Target, the Bacillales cell division protein DivIVA: MSKKYFTPEEANQLLPYVREEISFLQGLKSQFQDAYREREHLKKSQSATDDDLFTLECKLEFMEMEAQMRLQHMAASGIQVKDIDVGLVDFPALLNGEEVLLCWREGEEAVEHYHGLYDGFIGRKKLD

Starting design, a 63-residue minibinder: MSKKERRKRMLRKTKLGVPLFLEAKREYPGELPVLMTLLFNFIVKAGMSPGDAKKVIDAAAKQ

The site was a helical surface of DivIVA where hydrophobic residues, including Phe54, Cys58, Phe62, Met65 and Met69, lay among acidic ones such as Asp51, Glu61 and Glu66. The starting binder covered it with helices 1 and 2 and the loop between them. All structures and outcomes here were computed rather than measured, with each change in binding reflecting how a structure prediction model scored that variant's interface.

R9L left predicted affinity about the same as that of the starting design, the first baseline. Arg9, in binder helix 1, rested against target Phe54, and leucine did likewise, although binder Lys13 lost its contact with target Cys58. The charge at position 9 appeared dispensable, but the mutation was not kept.

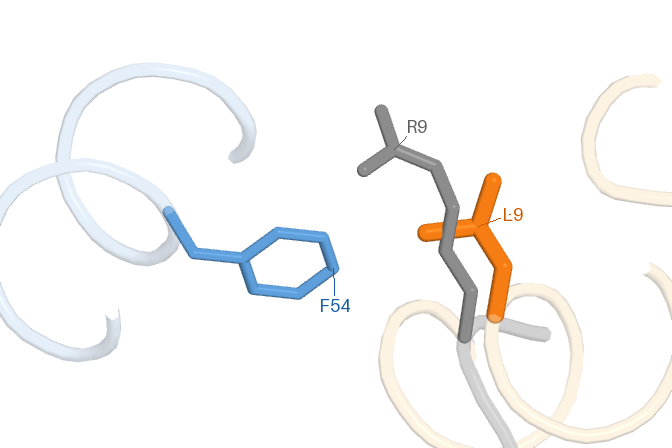
R9L beside target Phe54, with the old side chain in gray, the new one in orange and the target in blue. These views use one predicted model apiece and draw its polar contacts as dashes; the text counts only contacts that most of the models share.

R12K was predicted to weaken binding. Arg12, a turn further along binder helix 1, formed a salt bridge with target Asp51 and lay against target Phe54. The lysine mutant could not be placed reliably on the target. Since the positive charge was preserved, the reach or flat guanidinium group of arginine probably mattered too.

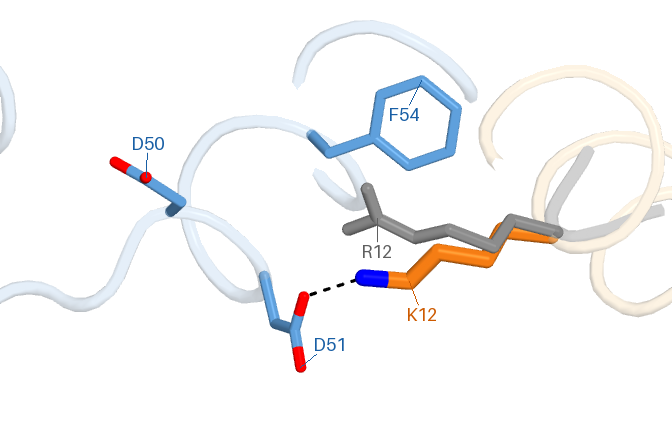
R12K with target Asp50, Asp51 and Phe54.

R12A was far inferior to the baseline by the score. No dependable binding geometry emerged. A methyl group can neither pair with target Asp51 nor cover much of Phe54, so the mutation presumably removed both roles of the arginine at once.

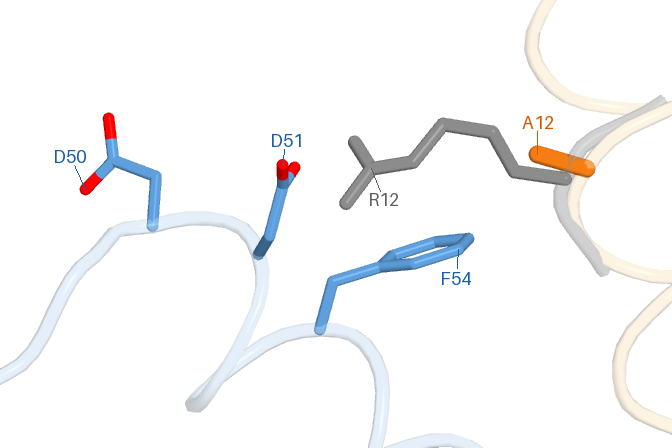
R12A near Asp50, Asp51 and Phe54 of the target.

With F42D, predicted affinity decreased sharply. Phe42, in binder helix 2, had been seated against target Glu61, Phe62 and Met65. The mutant's placement was uncertain, but a likely cause was the exchange of a large hydrophobic ring for a carboxylate, which is costly to bury and would repel target Glu61.

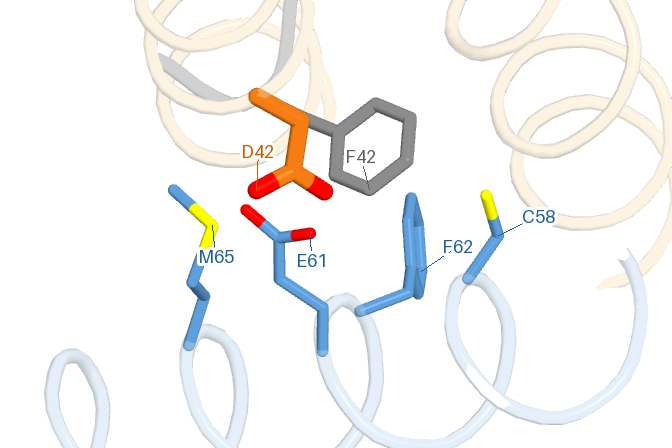
F42D laid onto the baseline pose, with target Cys58, Glu61, Phe62 and Met65.

N41L was predicted to weaken binding greatly. Asn41 of binder helix 2 only grazed target Met65 and Met69, and the mutant had no reliable docked arrangement. Leucine would ordinarily suit two methionine neighbours, so the contacts did not explain this loss.

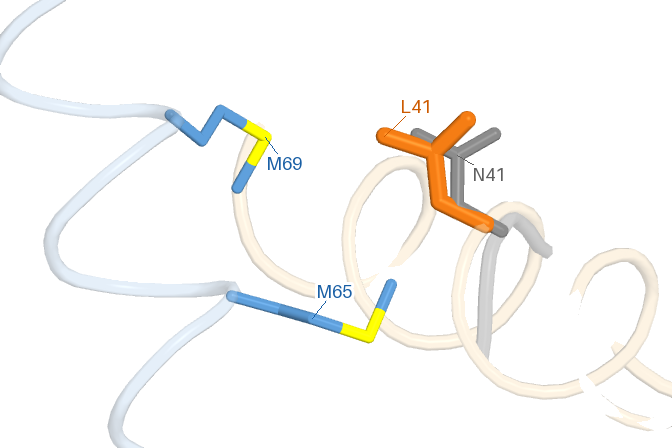
N41L beside target Met65 and Met69.

F21H was also far inferior by the score. Binder Phe21, in helix 1, made only marginal contact with target Phe62, yet histidine left the complex poorly defined. The phenylalanine may have supported the binder's own fold, a role that the target contacts could not establish.

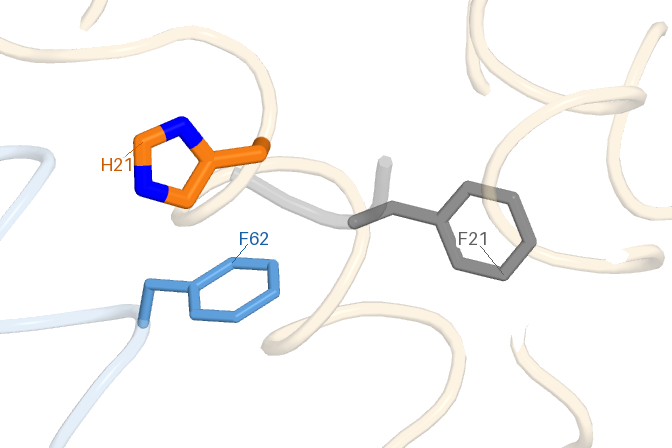
F21H superimposed on the baseline pose, next to target Phe62.

L38H was roughly level with the baseline by the score and was not adopted. Leu38, in binder helix 2, nestled among target Phe62, Met65, Glu66 and Met69. Histidine retained these neighbours and added a hydrogen bond to the Phe62 backbone, while binder Arg9 lost contact with target Phe54. The new bond may simply have offset the cost of burying a more polar ring.

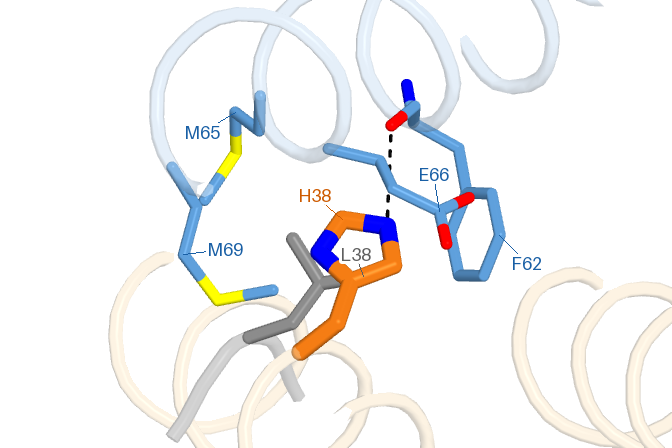
L38H among target Phe62, Met65, Glu66 and Met69.

R12P caused a large decrease in predicted affinity, and no trustworthy complex was obtained. Proline could not replace the salt bridge from binder Arg12 to target Asp51. Lacking a backbone amide hydrogen, it may also have distorted helix 1.

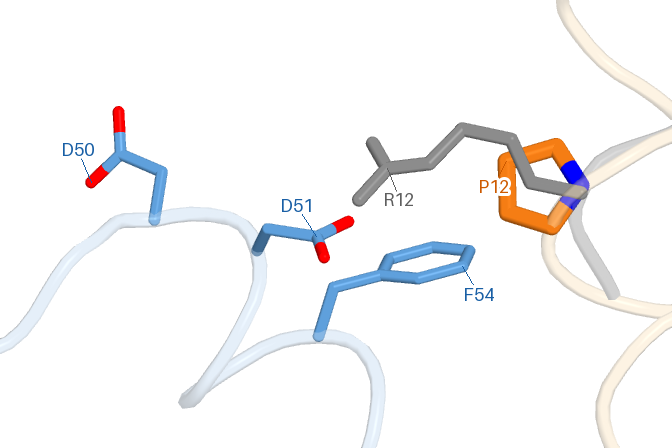
R12P overlaid on the baseline pose, with target Asp50, Asp51 and Phe54.

R12L was predicted to weaken binding severely, again with no well-defined placement. Leucine favors helices and could in principle lie against target Phe54, but it offers nothing to Asp51. Hydrophobic bulk alone therefore seemed insufficient at binder position 12.

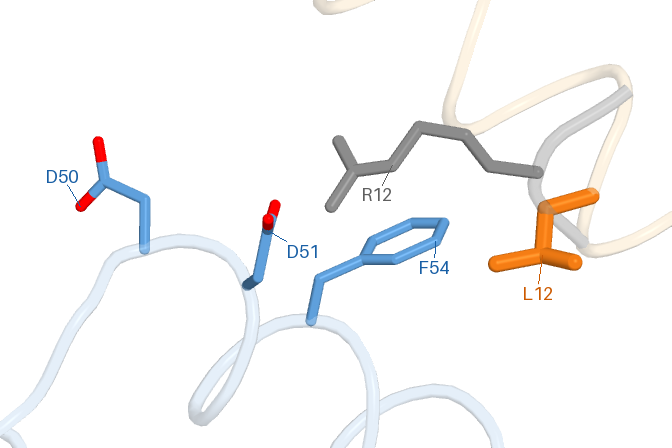
R12L alongside target Asp50, Asp51 and Phe54.

L16V was superior by the score and became the baseline. Leu16, in binder helix 1, contacted target Phe54, Thr55 and Cys58, and valine met the same residues. The shorter, branched side chain may have fitted this patch more comfortably, though the unchanged contacts left the reason open.

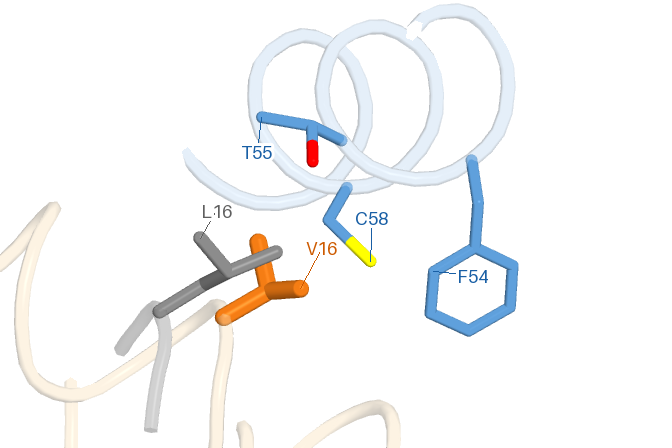
L16V against target Phe54, Thr55 and Cys58.

V34F, added to L16V, greatly increased predicted affinity. Val34, in binder helix 2, had scarcely reached target Glu66, Met69 and Arg70. Phenylalanine lay against all of them and extended to target His73, although binder Phe42 lost contact with target Met65. The larger ring apparently covered surface that valine had left open, probably including the nonpolar stems of the charged residues. L16V+V34F became the baseline.

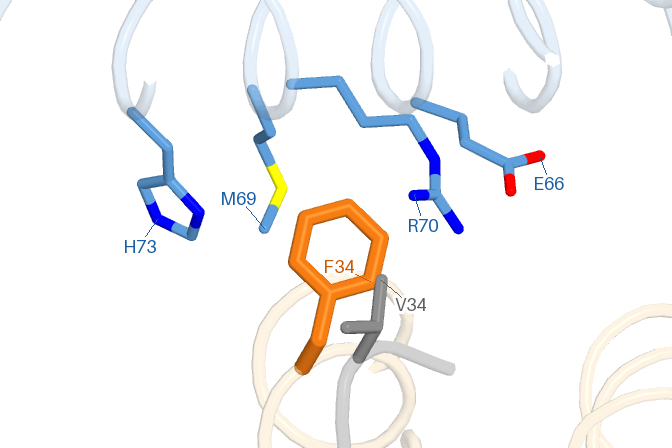
V34F with target Glu66, Met69, Arg70 and His73.

L20F was far inferior to this baseline by the score. Leu20, in binder helix 1, had contacted target Lys59 and Phe62, whereas phenylalanine met Phe62 and Met65, and the binder shifted on the target. Binder Val16 left target Thr55 and Cys58 for Phe62, binder Tyr28 moved from target Phe24 to Met69, and binder Arg9 gained a salt bridge with target Glu57. The ring was probably too bulky for the original fit, and the new contacts did not appear to compensate.

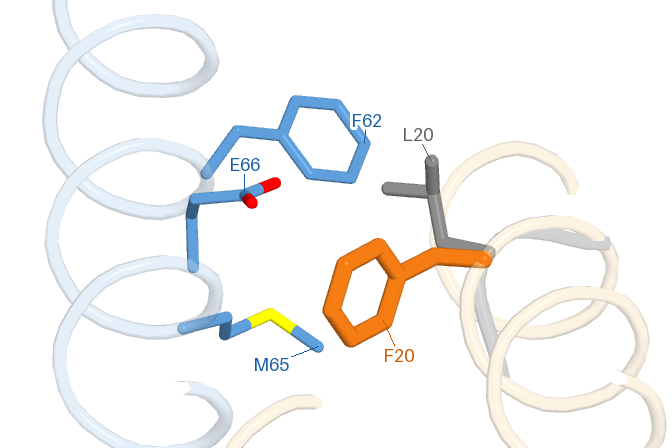
L20F with the baseline binder laid onto the new pose, showing target Phe62, Met65 and Glu66.

With R12E, predicted affinity decreased steeply. In the current baseline, binder Arg12 formed salt bridges with both Asp50 and Asp51 of the target while leaning on Phe54. The mutant could not be positioned with confidence, consistent with a charge reversal turning attraction to the aspartates into repulsion.

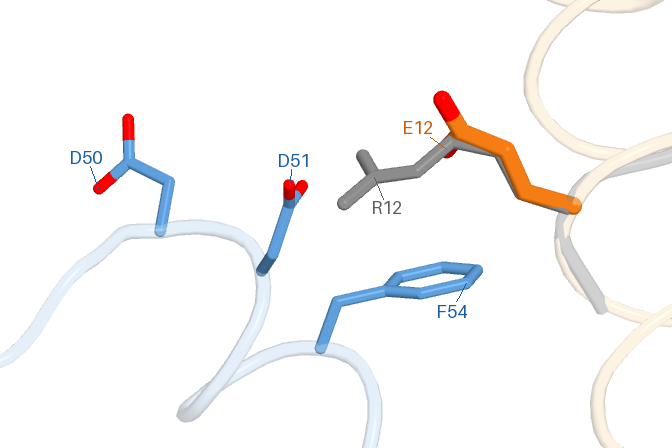
R12E near target Asp50, Asp51 and Phe54.

Y28R was predicted to strengthen binding. Tyr28, in the binder's loop, rested on target Phe24. Arginine preserved that contact and added a salt bridge with target Glu66, though it also came near the positive target Arg70. Binder Glu31 meanwhile traded one like-charged target neighbour, Glu21, for another, Glu66. The new salt bridge plausibly outweighed these repulsions, and L16V+V34F+Y28R was carried forward.

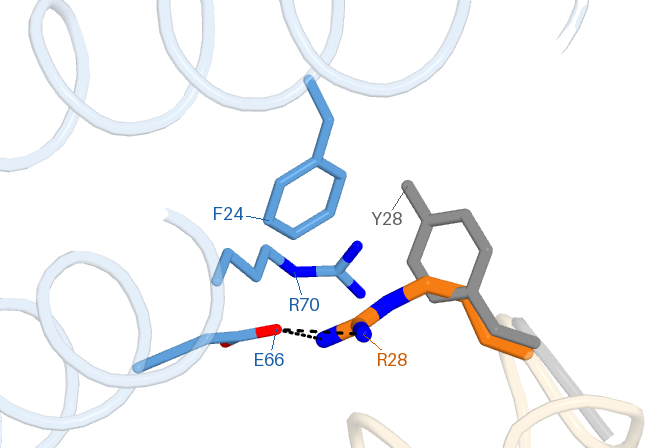
Y28R with target Phe24, Glu66 and Arg70.

I57A made no appreciable difference to predicted affinity and was not retained. Neither isoleucine nor alanine at this position in binder helix 3 made consistent contact with the target, which fitted the neutral result.

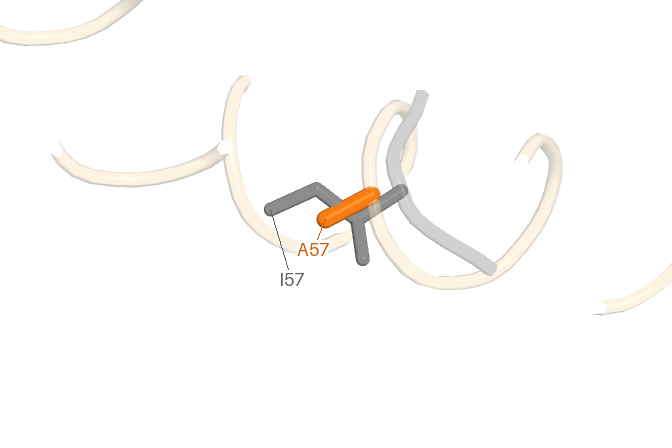
I57A, with no target residue near enough to be drawn.

F34H was comparable to the baseline by the score, so binder Phe34 stayed. Histidine kept the contacts with target Glu66 and Met69 and hydrogen-bonded to Glu66, but gave up Arg70 and His73. The polar bond may have made up for the reduced coverage.

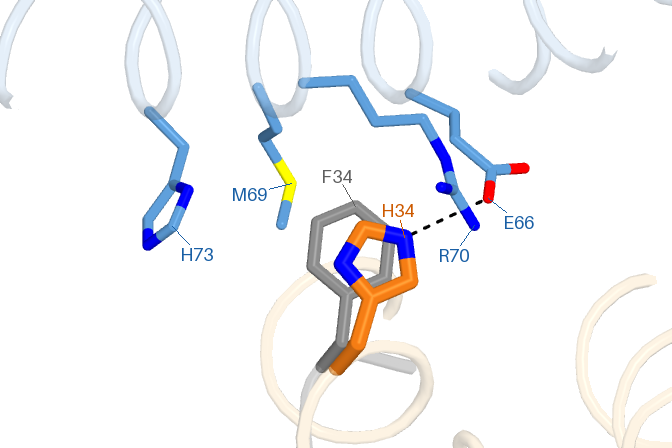
F34H beside target Glu66, Met69, Arg70 and His73.

The best design overall was L16V+V34F+Y28R, which was far superior to the start by the score and had a confidently predicted interface.

Final sequence: MSKKERRKRMLRKTKVGVPLFLEAKRERPGELPFLMTLLFNFIVKAGMSPGDAKKVIDAAAKQ

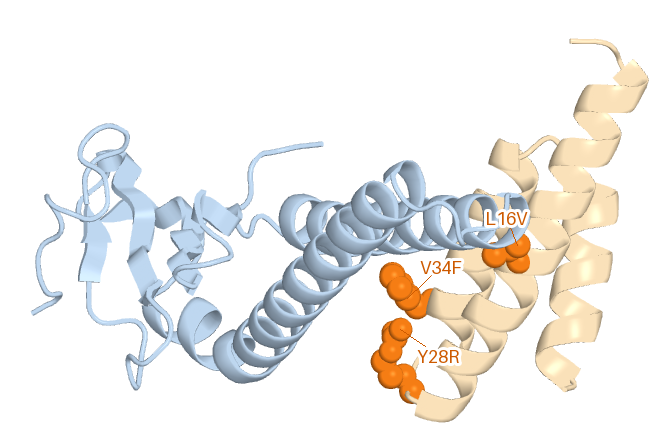
The final complex, with DivIVA in pale blue, the binder in pale orange and the side chains changed by L16V+V34F+Y28R as orange spheres.

The predictions favored a binder that covered DivIVA's hydrophobic strip and paired arginines with the acidic residues around it. In binder helix 1, position 12 needed arginine against target Asp50, Asp51 and Phe54: even lysine was inferior, and every other replacement tried was far inferior. Compact aliphatic side chains suited the neighbouring surface, with binder Val16 on target Phe54, Thr55 and Cys58, and binder Leu20 on target Lys59 and Phe62. In the loop, Arg28 was preferred to tyrosine, combining contact with target Phe24 and a salt bridge to Glu66.

In binder helix 2, the predictions favored a ring at position 34, either phenylalanine or histidine, over target Glu66 and Met69. They accepted leucine or histidine at position 38, and strongly preferred phenylalanine to aspartate at position 42, beside target Glu61 and Phe62. Binder positions 9 and 57 each tolerated the one substitution tried. The changes to avoid in the binder were losing Arg12, placing an acid at position 42, enlarging Leu20 to phenylalanine, and making F21H or N41L, both of which were predicted to weaken binding greatly even though the original residues hardly touched the target.